The target was a response regulator receiver protein from Bradyrhizobium macuxiense.

Target sequence: MLRGIKRLLRGHGFASELFETGAALLRHGDFQSAVCLILDVNLSDGSGIELRHRLADLGVNLPVIYITGNDNHTTRMAAVASGCIAYLTKPFTARSLIEPIERLLRTAL

Starting nanobody, numbered sequentially along the chain: QVQLQESGGGLVQPGGSLRLSCAASGSAISDYIVGWYRQPPGKQREWVATIFIRGSTNYADSVKGRFAISRDNAKNTVYLQMNDLKPEDTAVYYCNAVDLWTSSWGQGTQVTVSS

In silico complex, binder last:
Amino acid sequence: MLRGIKRLLRGHGFASELFETGAALLRHGDFQSAVCLILDVNLSDGSGIELRHRLADLGVNLPVIYITGNDNHTTRMAAVASGCIAYLTKPFTARSLIEPIERLLRTAL
Amino acid sequence: QVQLQESGGGLVQPGGSLRLSCAASGSAISDYIVGWYRQPPGKQREWVATIFIRGSTNYADSVKGRFAISRDNAKNTVYLQMNDLKPEDTAVYYCNAVDLWTSSWGQGTQVTVSS
Repeated sequence: MLRGIKRLLRGHGFASELFETGAALLRHGDFQSAVCLILDVNLSDGSGIELRHRLADLGVNLPVIYITGNDNHTTRMAAVASGCIAYLTKPFTARSLIEPIERLLRTAL
Repeated sequence: QVQLQESGGGLVQPGGSLRLSCAASGSAISDYIVGWYRQPPGKQREWVATIFIRGSTNYADSVKGRFAISRDNAKNTVYLQMNDLKPEDTAVYYCNAVDLWTSSWGQGTQVTVSS
């Protein structure tokens, strides 16, 4: 999954840094140079939605795209309430990931 | 489990400077994201600045250009350099160390800016 996403983003001109856990993201992430976050809702070490809230408390207010393998009403509502630019269920198309990022960059200019 | 002790607060005139310290014990401060927060009189606590584990920093708009957060791993301490202080900077300042799902707070240090 992660390597496929990295290759897809590179194919569209986007650099990316991959993290397998929320802890790794917090320890090693470079949030100042990033344009958005792509978060799995169900990380091996916790909730991607909770991680987004913790990052906001630390002053990181980047746009977020959520991905999930287990979509349900409660999870979708929590993700939308947290403020995301896309909520994607696995499997997702390349376009469904790339298009929100491109829209974000057009709007920010 | 990291323990935090703030110091360096005090009374200062507008335009003055103070440096706050957040000294850590029990663990290496370099393993944590550290934030400074402040609670003005009668208001909710608000975020001021963050230093991430890799050393990048971020600031609230109200303090950009006036405040600088830094870390000294040898002294196990995070600093908040506050320049060009204004009366609206009056608050109790807290540091917070975050390791994923846990956080530790210091006790706070009072900063008062008045003529």

All structures and outcomes here are model predictions, and none has been checked by experiment.

Round 1 tried I33L in the binder's CDR1, and predicted affinity was lower. I33 had rested against L26 and L58, both in target helices, whereas the leucine variant could not be placed on the target with confidence. Isoleucine and leucine are equally large but branch at different carbons, so shape may have mattered here. The starting design remained the baseline.

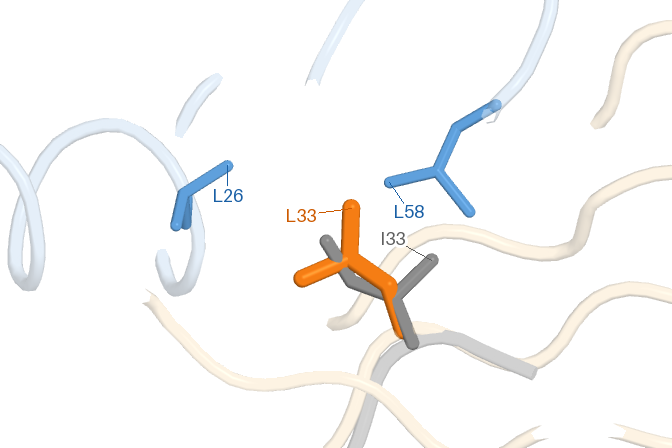
The I33L swap beside target L26 and L58, with the old side chain in gray, the new one in orange and target residues in blue. Each close-up shows one of several predicted models, with close polar atoms joined by dashes; the text goes by what most predictions agree on, which may be fewer bonds.

Round 2 made the CDR1 swap D31K, which left predicted affinity about the same. The backbone of D31 had formed a hydrogen bond with target R27, while lysine only grazed that residue. A positive charge near an arginine might be expected to repel it, but the long lysine could perhaps turn away. The swap was not kept.

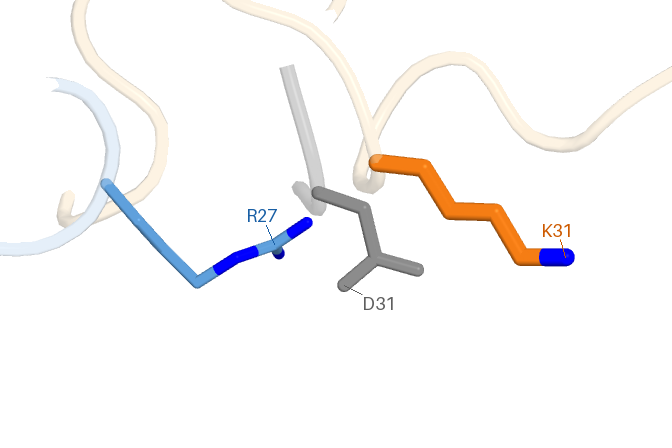
The D31K swap near target R27.

In round 3, D31E was computed to be neutral. Glutamate preserved the backbone hydrogen bond and added a salt bridge with target R27. Exposed charges are already well solvated by water, which may be why pairing them earned so little. The baseline stayed as it was.

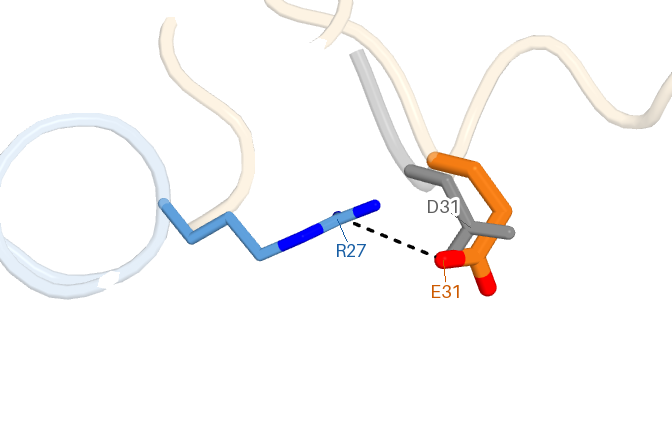
The D31E swap near target R27.

Round 4 turned to CDR2 with T57L, and predicted affinity hardly moved. Threonine had only brushed Q32 in a target loop. The leucine variant made a backbone hydrogen bond to it, and binder D31 gained a salt bridge with target R27. Neither contact directly used the new hydrophobic side chain, and the swap was dropped.

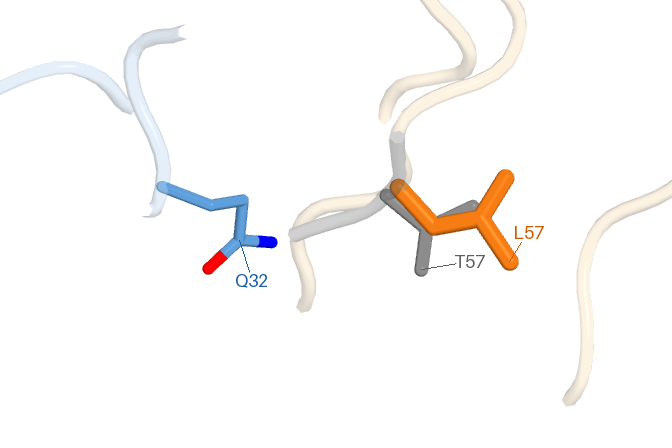
The T57L swap beside target Q32.

The CDR1 swap in round 5, I33F, was computed to be strongly unfavorable. In place of the isoleucine's fit against target L26 and L58, there was no reliable binding arrangement at all. With leucine already poorly tolerated, the larger penalty for a rigid ring suggested a snug site with little spare room. I33 stayed.

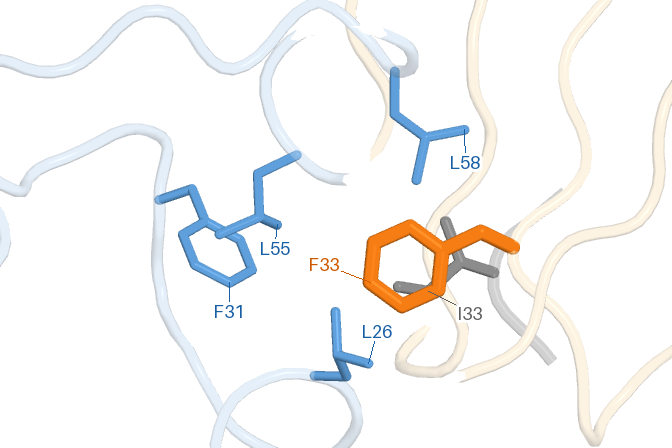
The I33F swap among target L26, F31, L55 and L58.

Round 6 tested N58Q in CDR2, with no real change in predicted affinity. Asparagine had hydrogen-bonded to the backbone of target G59. The longer glutamine lost that bond and lay only loosely near target Q32, L58 and G59, while binder S56 came to rest on target Q32. The hydrogen bond appeared dispensable, but the baseline was unchanged.

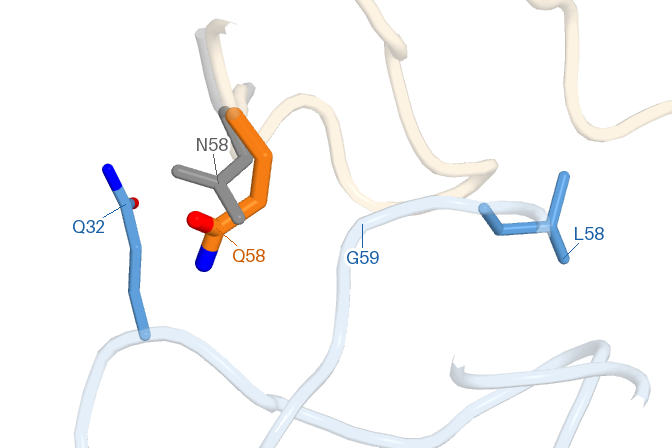
The N58Q swap near target Q32, L58 and G59.

In round 7, the CDR3 swap L100F was computed to be neither favorable nor unfavorable. Leucine had lain against target G22, A23 and D45, and of these phenylalanine kept only A23, though the backbone hydrogen bond to target R54 survived. Binder V98 lost its contact with target R54, and the salt bridge to target R27 passed from binder D99 to D31. Extra bulk had brought no extra packing, so leucine was retained.

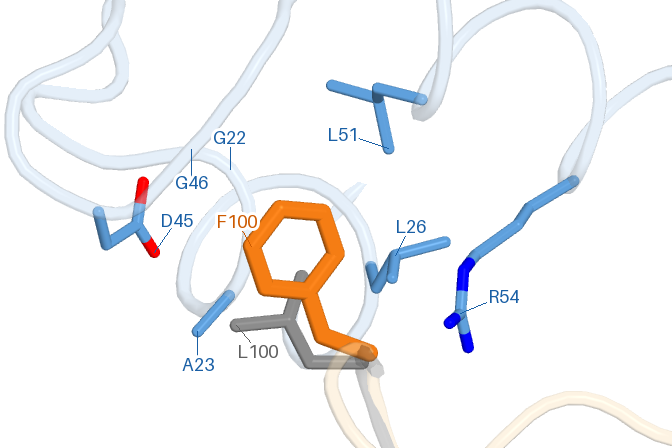
The L100F swap among target G22, A23, L26, D45, G46, L51 and R54.

Round 8 introduced N58L in CDR2, and predicted affinity was higher. The hydrogen bond to the backbone of target G59 gave way to nonpolar contact with target V60. Since glutamine had made no difference here, covering this target loop with a hydrophobic side chain was plausibly worth more than offering it an amide. This design became the baseline.

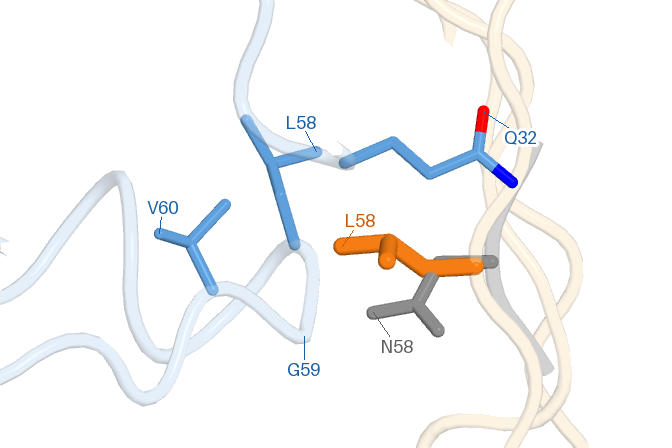
The N58L swap beside target Q32, L58, G59 and V60.

With F52W in CDR2, round 9 left predicted affinity roughly level. Phenylalanine had sat against target F31 and V60, and tryptophan extended that footprint to target L26, G29 and L58. Binder S56 gained a hydrogen bond to the backbone of target G29, but binder L58 lost touch with target V60. The larger ring may have gained partly at its neighbor's expense, and it was not carried forward.

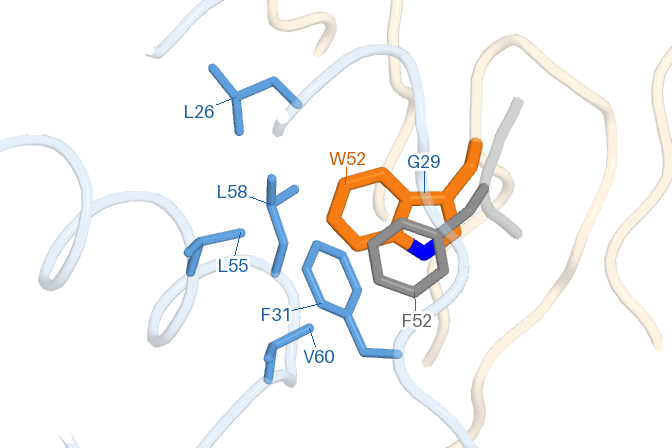
The F52W swap among target L26, G29, F31, L55, L58 and V60.

Round 10 combined R54H and S56M in CDR2, and the pair was computed to be favorable. The binder's arginine had made a salt bridge with target E17, lain against target H28 and hydrogen-bonded to its backbone. Histidine gave up the salt bridge, stayed against H28, and bonded to the backbone of target R27 and G29 instead. Serine had rested only on target Q32, whereas methionine stretched along D30, F31 and Q32. Binder L58 also reached target Q32, while binder F52 lost target V60.

A compact polar ring and a flexible nonpolar chain may together have followed this target loop more closely, although their contributions could not be separated. Both entered the baseline.

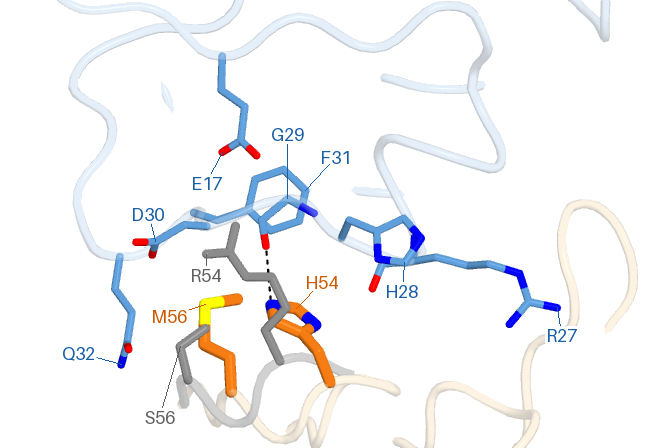
The R54H and S56M swaps near target E17 and the stretch from R27 to Q32.

Round 11 paired M56F in CDR2 with W101V in CDR3, and predicted affinity was much lower. Phenylalanine kept target F31 and Q32 but missed D30, and binder T57 and L58 both lost hold of Q32. Tryptophan had covered target E50 and L51 and hydrogen-bonded to the backbone of target D45, with its own backbone bonded to target R54. Valine merely skimmed R54. New contacts from binder F52 to target V60 and from binder D99 to target R54 did not compensate.

Removing the large indole ring was a plausible cause, but the disturbance in CDR2 could also have contributed. Neither swap was kept.

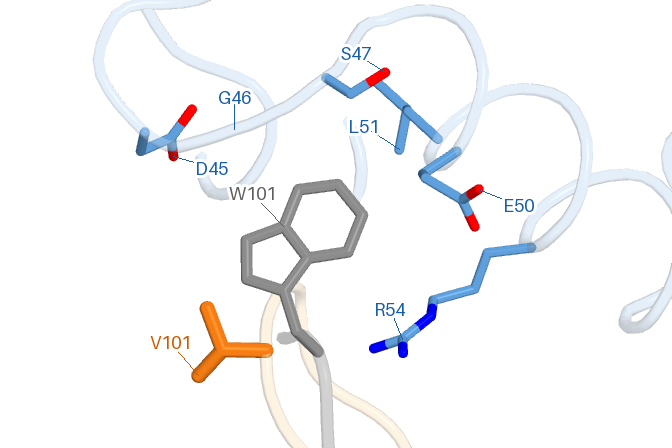
The W101V swap near target D45, G46, S47, E50, L51 and R54.

In round 12, D99G in CDR3 was computed to be unfavorable. Aspartate had no consistent target contact in this baseline, and glycine actually added a backbone hydrogen bond to target R54, so the contacts did not explain the result. Glycine may have loosened the loop, or the lost negative charge may have mattered near the target's arginines. D99 stayed.

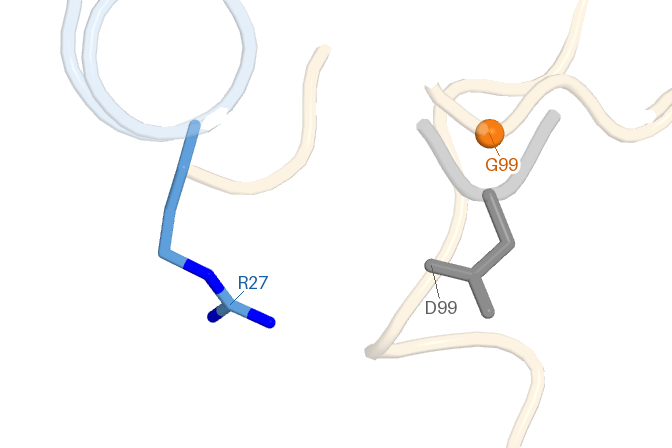
The D99G swap near target R27.

Round 13 tried the CDR1 swap I33L on the updated baseline, where predicted affinity was again lower. This time leucine occupied the same site against target L26 and L58. However, binder H54 lost its hydrogen bond to the backbone of target R27, and binder W101 left target E50. Binder F52 meanwhile gained target V60, and binder D99 made a backbone bond to target R54. Isoleucine's shape may have helped seat the surrounding loops, and it was retained.

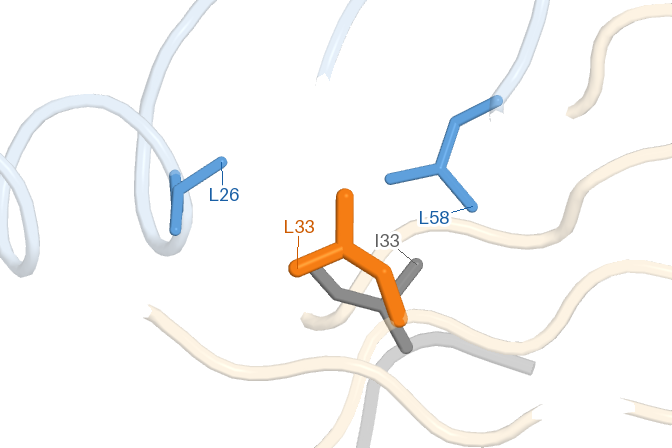
The I33L swap on the updated baseline, beside target L26 and L58.

Round 14 made the CDR3 swap L100M, and predicted affinity came out higher. In this baseline, leucine's packing was limited to target A23. Methionine reached target G22, A23, L26, D45, G46 and L51 while keeping the backbone hydrogen bond to target R54. Around it, binder V98 shifted from target R54 to target L58, and binder D31 formed a salt bridge with target R27. Binder W101 exchanged its contacts with target E50 and R54 for A23.

An unbranched, flexible chain could probably settle between the target's helices and loop in a way that neither leucine nor phenylalanine had managed. The swap joined the baseline.

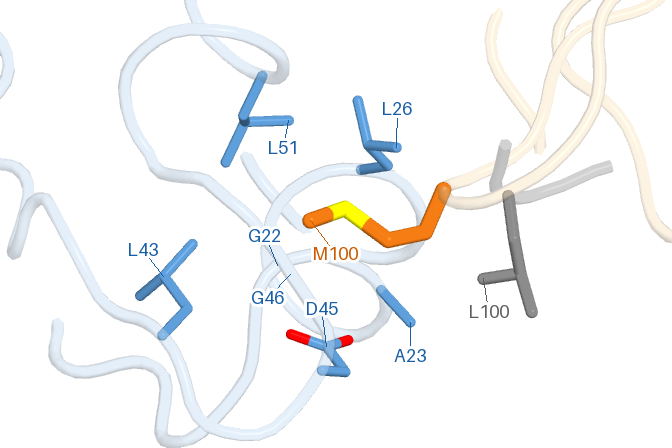
The L100M swap among target G22, A23, L26, L43, D45, G46 and L51.

The two CDR2 swaps of round 15, I53L and L58I, were together computed to be unfavorable. Binder position 53 still lay against target R27, and binder position 58 against target Q32 and G59. Binder H54 lost its packing on target H28, while binder W101 regained a backbone hydrogen bond to target R54. Altered branching may have nudged CDR2 out of place, but neither swap could be blamed alone. The baseline held.

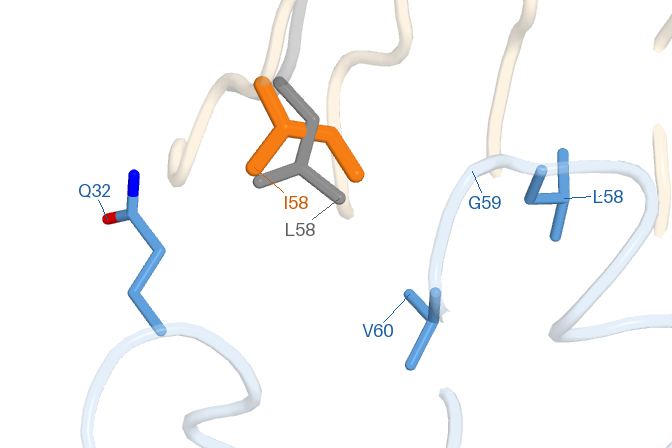
The L58I swap beside target Q32, L58, G59 and V60.

Round 16 tested S30L in CDR1, and predicted affinity was essentially unchanged. Serine had only just reached target R27, and leucine made no lasting contact, so the added hydrophobic surface apparently had nothing to cover. The swap was not adopted.

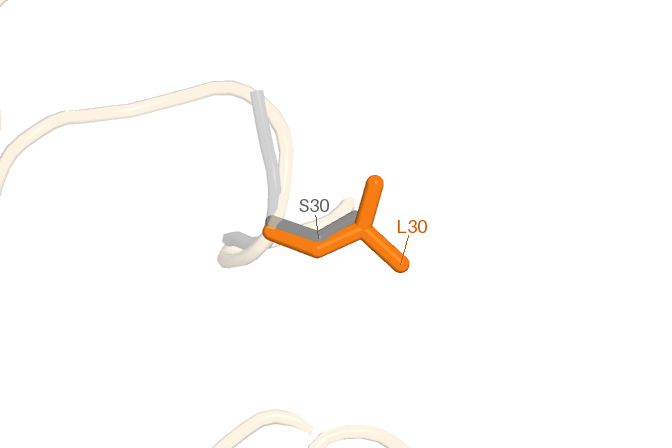
The S30L swap, with no target residue close enough to be drawn.

The best design overall was the baseline from round 14, carrying R54H, S56M, N58L and L100M. Its predicted affinity was much higher than that of the starting nanobody, and its interface was modelled with confidence.

Final sequence: QVQLQESGGGLVQPGGSLRLSCAASGSAISDYIVGWYRQPPGKQREWVATIFIHGMTLYADSVKGRFAISRDNAKNTVYLQMNDLKPEDTAVYYCNAVDMWTSSWGQGTQVTVSS

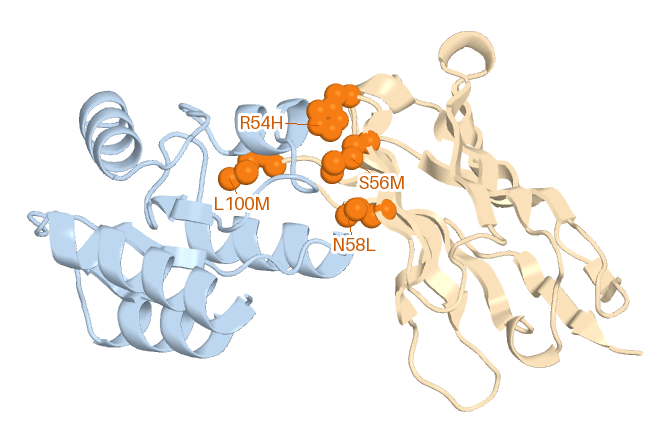
The whole final complex, with the target in pale blue, the binder in pale orange and the side chains that differ from the start as orange spheres.

For this target, the predictions favored closely fitted nonpolar side chains. Target L26 and L58 were best met by isoleucine at binder position 33, and the site lined by target G22, A23, L26, D45, G46 and L51 by flexible methionine at 100. Binder position 58 did well with leucine beside target Q32 and G59, and either phenylalanine or tryptophan served at 52 against target F31 and V60. The target loop from H28 to Q32 suited histidine at binder position 54 and methionine at 56, judged as a pair. Framework residues Y37, W47 and T50 of the binder, the last at the edge of CDR2, hydrogen-bonded to the backbone of target D57 and L58, but were never varied.

The predictions argued against leucine and especially phenylalanine at binder position 33, glycine at 99, and the combinations M56F with W101V and I53L with L58I. Changing the charge at binder position 31, or adding leucine at 30 or 57, brought no computed benefit. What the models favored was a side chain shaped to its site, with extra bulk or an extra polar contact counting for little on its own.